The target is an LTD domain-containing protein from a marine sediment metagenome, and the sequence used may be a single domain of it.

Target sequence: MASWLSENLNEREEISTGPTRLNGWSLTNTGTEARFVGFKNGDKTKPMIVVPAGEVESMSGLDEPFPDGLAIESLTGDGTLIANVFFEVREPLPDMTSLKGQPLTPSPEAE

Starting binder sequence: SSKEVVALFKEIMAEAEELLAILQANGGDREDPEAQAKMEKIRAKIKKAAGGTPDENQGTLDMMLDYLKNQ

Predicted structure:
Amino acid sequence: MASWLSENLNEREEISTGPTRLNGWSLTNTGTEARFVGFKNGDKTKPMIVVPAGEVESMSGLDEPFPDGLAIESLTGDGTLIANVFFEVREPLPDMTSLKGQPLTPSPEAE
Amino acid sequence: SSKEVVALFKEIMAEAEELLAILQANGGDREDPEAQAKMEKIRAKIKKAAGGTPDENQGTLDMMLDYLKNQ
Repeated sequence: MASWLSENLNEREEISTGPTRLNGWSLTNTGTEARFVGFKNGDKTKPMIVVPAGEVESMSGLDEPFPDGLAIESLTGDGTLIANVFFEVREPLPDMTSLKGQPLTPSPEAE
Repeated sequence: SSKEVVALFKEIMAEAEELLAILQANGGDREDPEAQAKMEKIRAKIKKAAGGTPDENQGTLDMMLDYLKNQ
């Protein structure tokens, strides 16, 4: 599990460019007006969240797929929106051809 | 209050669903007068909840429409 932090989210920010799993967030609105926040799979908005003024909105225990990358966007509001996002990058398996230059033998797992 | 903001957000999303239906029926024509009137009404509610400029509020509405299409 990785984390991404913005101390003031006020535009679109790319969190991960490859296949990603969204695990959760903590969104803190220090302003005097509500903030609307969208998570983006590429250009497609998946969940949208409203964060009332002066409040924290949190979510945990998620495993949401973002195959075209994970971004976050919030365009309106005063003050600071602090965003902490928890995610897991689903990298392609290591390229085994790049490992063929070395004879690699997996450790035996049998007794 | 937080309860008022949540209630307003639900109203906004319901109206965004209506706008999406208008746009789907007219082939995505955002210049259609009915679509324009609905967008203006929704942007005013977004401004009431979150402030923002007209361009920012249109951007927020576009996110809501995109969210609704991808459910």

All structures and binding outcomes described here are computed, and none comes from an assay. The starting design is a 71-residue minibinder whose three helices lie against the target's strands and neighboring loops. Binder F9, I46, A49, A50, T60 and M64 surround target F36. At the start of helix 1, binder S2 and V5 meet target P52, while helix 3 runs over target L75, M48 and the stretch from K44 to K46.

## Variant 1: S2K, F9L, T60A

In the starting design, S2 touches target P52 and hydrogen-bonds to E55, F9 rests against target F36 and V50, and T60 also meets F36. Substituting all three is predicted to be deleterious. The variant has no reliable modelled placement. Shrinking two neighbors of F36 may loosen the interface, but the substitutions cannot be judged separately.

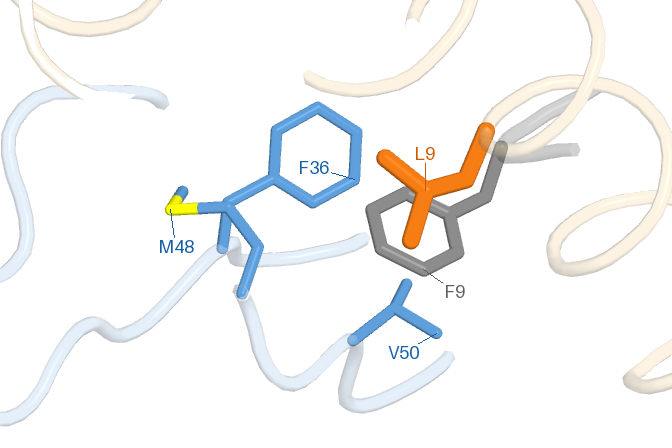
Binder F9L beside target F36, M48 and V50, with the old side chain gray, the new one orange and target residues blue. Dashes in these pictures mark polar contacts in a single prediction; the text goes by what most predictions agree on, which may be fewer bonds.

## Variant 2: V6I

V6, in helix 1, has no consistent contact with the target. Lengthening it to isoleucine is predicted to be neutral, and the starting design is kept. I6 also stays clear of the target, which probably explains why the extra carbon matters little.

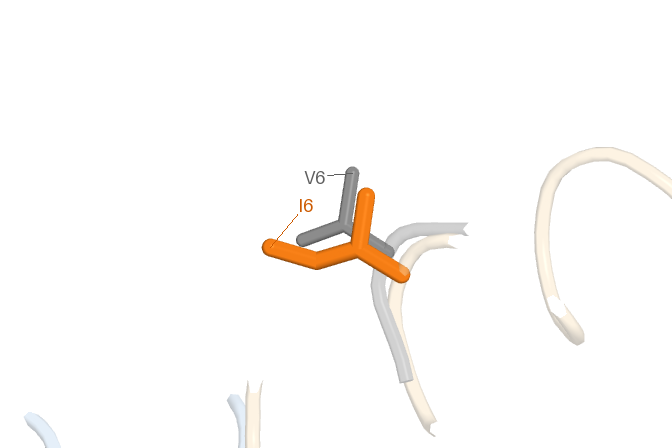
Binder V6I, with no target residue near enough to be drawn.

## Variant 3: S2N

Here asparagine alone replaces the serine that meets target P52 and E55. Predicted affinity is lower than for the starting design. Asparagine can also form hydrogen bonds, but with no dependable model of this complex the cause remains unclear.

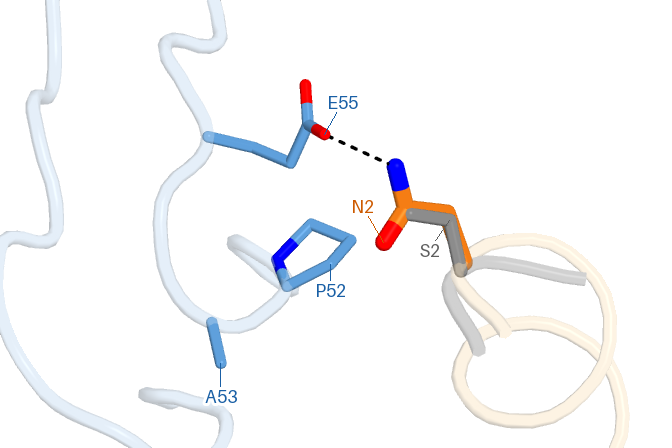
Binder S2N near target P52, A53 and E55.

## Variant 4: K41E, M63Y, M64Q

K41, in helix 2, lies away from the target. In helix 3, M63 touches target M48 and E73, and M64 touches target F36 and M48. Together the substitutions are predicted to stabilize the complex, making this the best design so far.

Y63 lies among target G38, K40, T45, K46, M48 and L75 and hydrogen-bonds to the backbone of F39 and K46. Q64 only grazes target M48, and E41 makes no regular contact. Binder F9 gains target M48, I12 gains F36 and T60 bonds to the L75 backbone, while A49 and A50 lose F36. A ring that fills a pocket and pairs with backbone atoms is a plausible source of the gain, although tyrosine is not tested alone here.

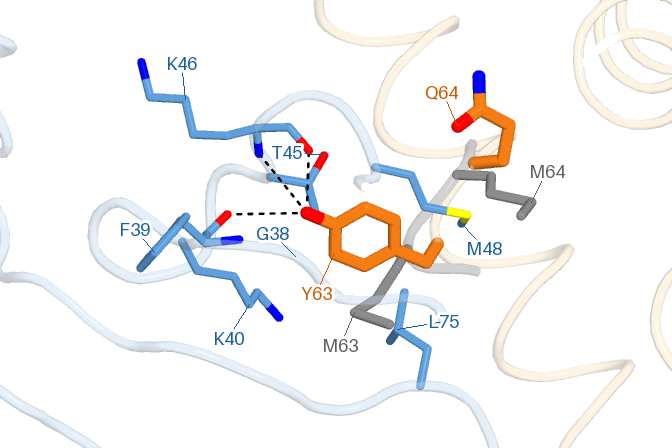
Binder M63Y and M64Q with target G38, F39, K40, T45, K46, M48 and L75.

## Variant 5: A50K, T60I, Y63F

In variant 4, A50 touches target A34 and T76. T60 touches target F36, M48, L75 and T76, bonding to the L75 backbone, and Y63 fills the pocket beside target G38. With all three replaced, the design is much less likely to bind, by the model. No trustworthy arrangement emerges. Two hydrogen-bonding hydroxyls are removed and a long charged side chain is added, and any of these could contribute.

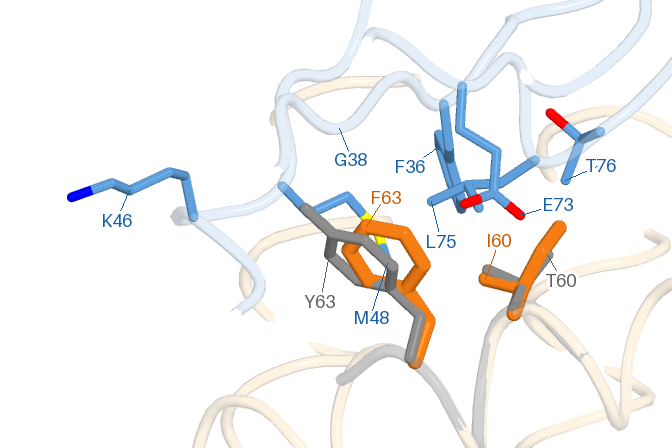
Binder Y63F and T60I, laid onto the earlier design's pose, near target F36, G38, M48 and L75.

## Variant 6: D32S, Y63M, Q64M

This variant changes D32, a loop residue away from the interface, and restores methionine in place of the pocket-filling Y63 and of Q64, which skims target M48. It is a poorer predicted binder than variant 4. Both methionines resume their original contacts, and the backbone hydrogen bonds from position 63 disappear. Because E41 is still present, the earlier gain probably lies with positions 63 and 64, though D32S clouds the comparison.

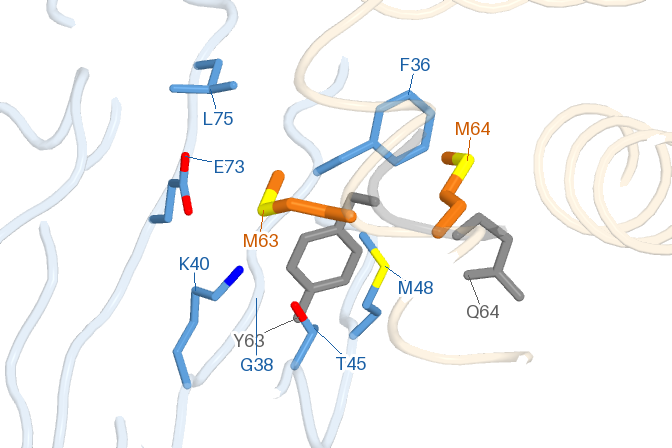
Binder Y63M and Q64M near target F36, G38, K40, M48 and E73.

## Variant 7: A50K

Lysine alone now replaces the alanine facing target A34 and T76. The substitution is predicted to destabilize the complex relative to variant 4. K50 keeps both contacts, adds target F36 and bonds to the L75 backbone. However, binder A49 loses its backbone hydrogen bond with target A34, and T60 loses target T76. The long side chain seems to make its contacts at its neighbors' expense.

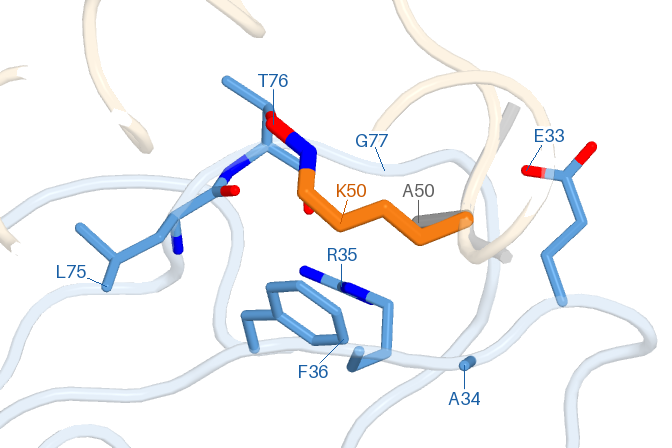
Binder A50K among target A34, F36, L75 and T76.

## Variant 8: T60A

Alanine replaces the threonine that sits among target F36, M48, L75 and T76 and bonds to the L75 backbone. This is predicted to be beneficial, and the variant becomes the best design so far. A60 only brushes target M48, L75 and T76. Binder M13 now reaches target M48, and A49 and A50 regain F36, although the bond from A49 to target A34 is lost. A smaller residue may let the helices settle around F36 and M48. The result also suggests that T60A was not by itself the problem in variant 1, though the background differs.

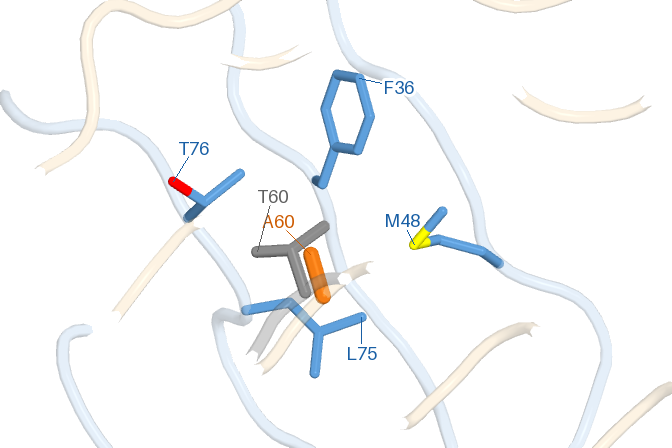
Binder T60A beside target F36, M48, L75 and T76.

## Variant 9: G51A

G51, in the loop after helix 2, makes only glancing contact with target E33. With alanine here, predicted affinity is far lower than for variant 8. The model cannot place the binder with any certainty. The turn may need a backbone shape that only glycine adopts easily, or it may lack room for a methyl group.

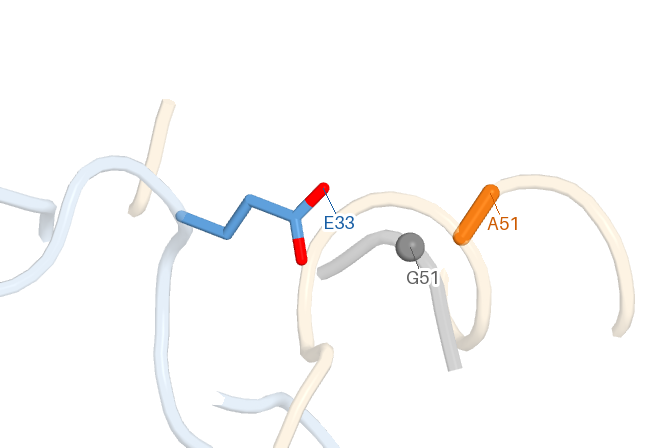
Binder G51A, laid onto the earlier design's pose, near target E33.

## Variant 10: N57D

N57, early in helix 3, lightly touches target T76. Exchanging its amide for a carboxylate gives a poorer predicted binder than variant 8. D57 has the same faint contact, so the contacts do not explain the loss. The added negative charge is one possible cause.

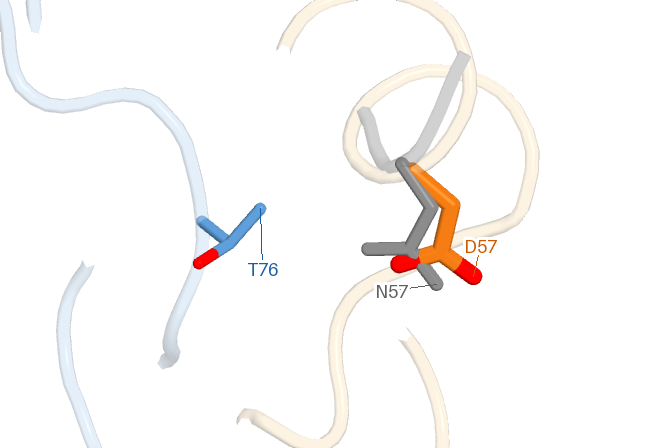
Binder N57D next to target T76.

## Variant 11: Y63R

Arginine replaces the tyrosine that lies between target G38, K40 and M48 and bonds to the backbone of F39 and K46. The change is predicted to be strongly deleterious. R63 forms a salt bridge with target E73 but makes none of tyrosine's contacts, and binder M13, A50 and D66 lose target M48, T76 and T45, respectively. An ion pair apparently cannot make up for an emptied pocket.

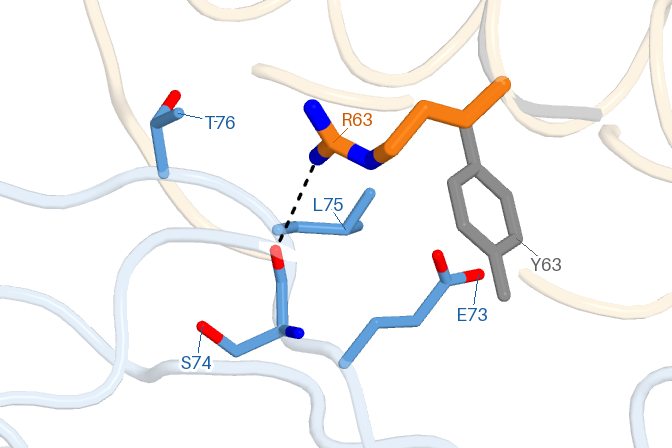
Binder Y63R, with the old binder laid onto the new pose, near target E73, S74, L75 and T76.

## Variant 12: Y63K

Lysine takes the place of the same pocket-filling tyrosine. By the model, this variant is far less likely to bind than variant 8. Its position on the target is unresolved. Like arginine, lysine lacks an aromatic ring, and its charge may be unwelcome near target K40 and K46.

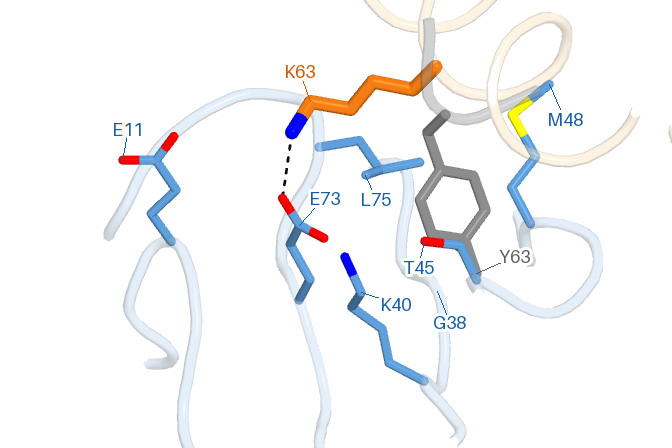
Binder Y63K near target G38, K40, T45, M48, E73 and L75.

## Variant 13: A50K, E56S, Y67M

In variant 8, A50 touches target F36 and T76, and E56 touches T76. Y67 lies along target T45, K46 and P47, with a backbone hydrogen bond to T45. Replacing all three is predicted to destabilize the complex greatly. No convincing binding mode is found. A50K was unfavorable alone in variant 7, but the shares of the other substitutions are unknown.

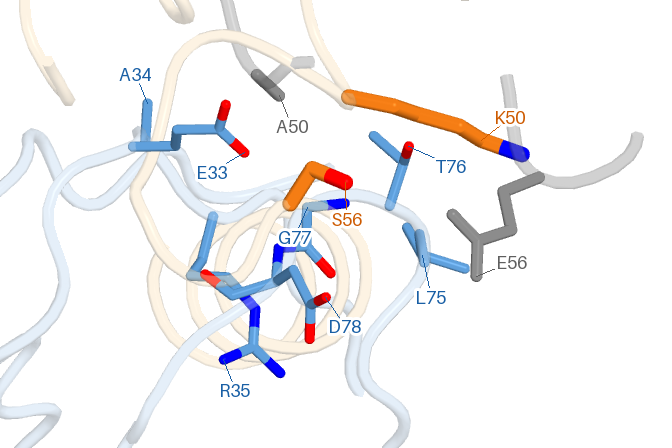
Binder A50K and E56S, laid onto the earlier design's pose, near target A34, L75, T76 and G77.

## Variant 14: A49L

Leucine replaces the helix 2 alanine that rests against target F36. The result is a much poorer predicted binder than variant 8. L49 still meets F36 and restores the backbone hydrogen bond with target A34, but binder V5, I12 and M13 lose target A34, F36 and M48, respectively. The added bulk probably pushes helix 1 away.

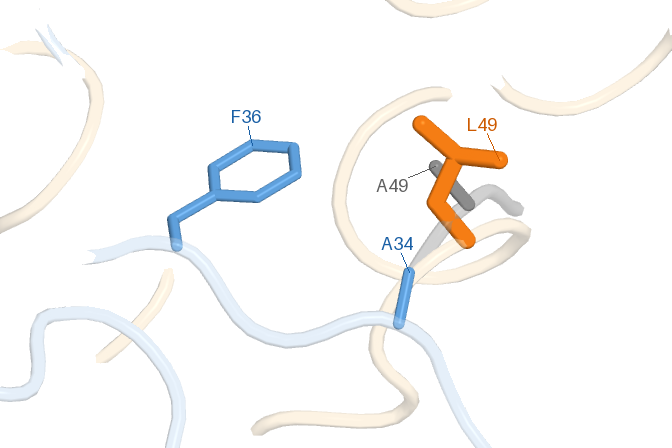
Binder A49L against target A34 and F36.

## Variant 15: S2N

This substitution is now made in variant 8, where S2 still touches target P52 and bonds to E55. Predicted affinity is higher, and the variant becomes the best design so far. N2 keeps both interactions, lies against E55 and adds a hydrogen bond to the backbone of target A53. Further off, binder Y63 gains contact with target F39 and Q64 bonds to the M48 backbone, while D66 loses target T45 and Y67 loses its bond to it. The same substitution was unfavorable in variant 3, so the amide may help only once the rest of the binder is well seated.

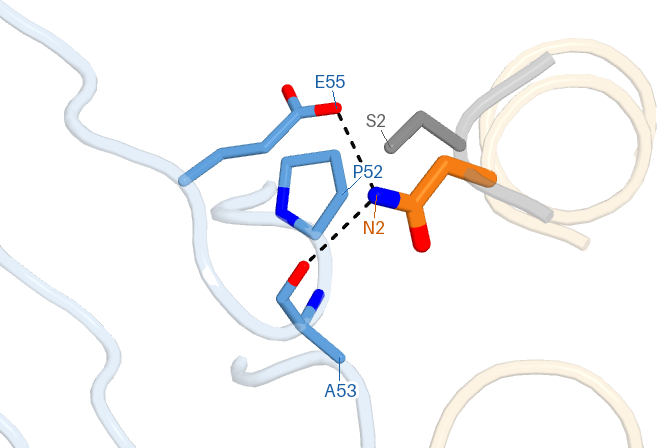
Binder S2N with target P52, A53 and E55.

## Variant 16: E56W

Tryptophan replaces the helix 3 glutamate that touches target T76. Relative to variant 15, this is predicted to be highly deleterious. The model finds no settled position for the binder. The large, rigid ring may not fit beside T76, though this cannot be confirmed from contacts.

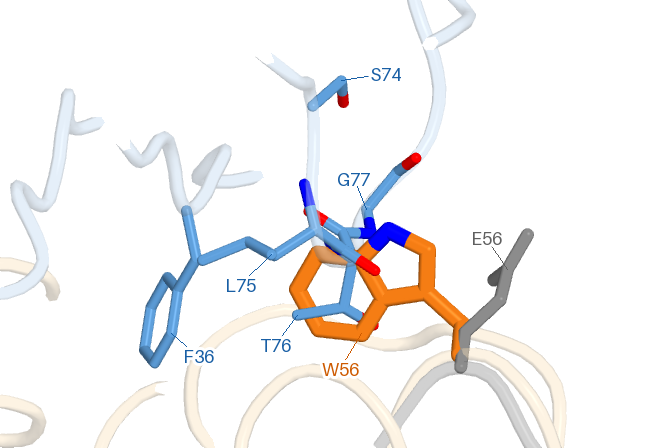
Binder E56W, laid onto the earlier design's pose, near target F36, L75, T76 and G77.

## The resulting design

Variant 15 is the best overall and carries S2N, K41E, T60A, M63Y and M64Q. It is a far better predicted binder than the starting design, and its interface is modelled with confidence.

Final binder sequence: SNKEVVALFKEIMAEAEELLAILQANGGDREDPEAQAKMEEIRAKIKKAAGGTPDENQGALDYQLDYLKNQ

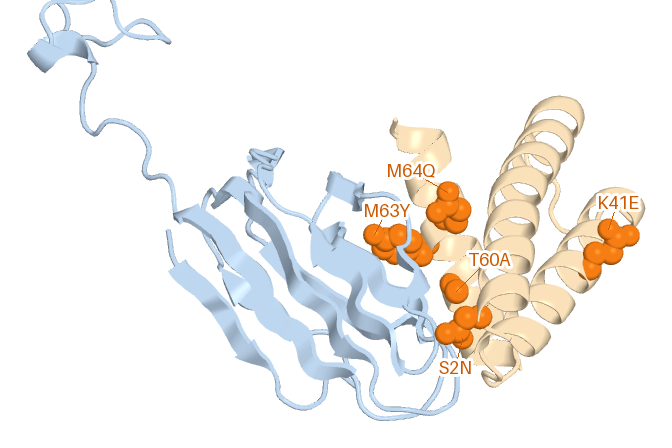
The whole final complex, with the target pale blue, the binder pale orange and side chains that differ from the start shown as orange spheres.

The predictions favor a close hydrophobic fit around target F36, provided by binder F9, I12, I46, A49 and A50. Alanine is preferred at binder positions 49, 50 and 60, probably because it lets the helices approach closely, and glycine is preferred over alanine at 51. At position 63 the predictions favor tyrosine, whose ring fills the pocket lined by target G38, K40 and M48 and whose hydroxyl can pair with the target backbone. Polar side chains complete the edges: Q64 bonds to the backbone of target M48, D66 forms a salt bridge with target K40 and, with the other substitutions in place, N2 bonds to target A53 and E55.

The predictions disfavor long or bulky residues at binder positions 49 and 50, tryptophan at 56, aspartate at 57 and a positive charge at 63. A new contact at one position is a poor guide by itself, since several substitutions gain one while disturbing the surrounding fit.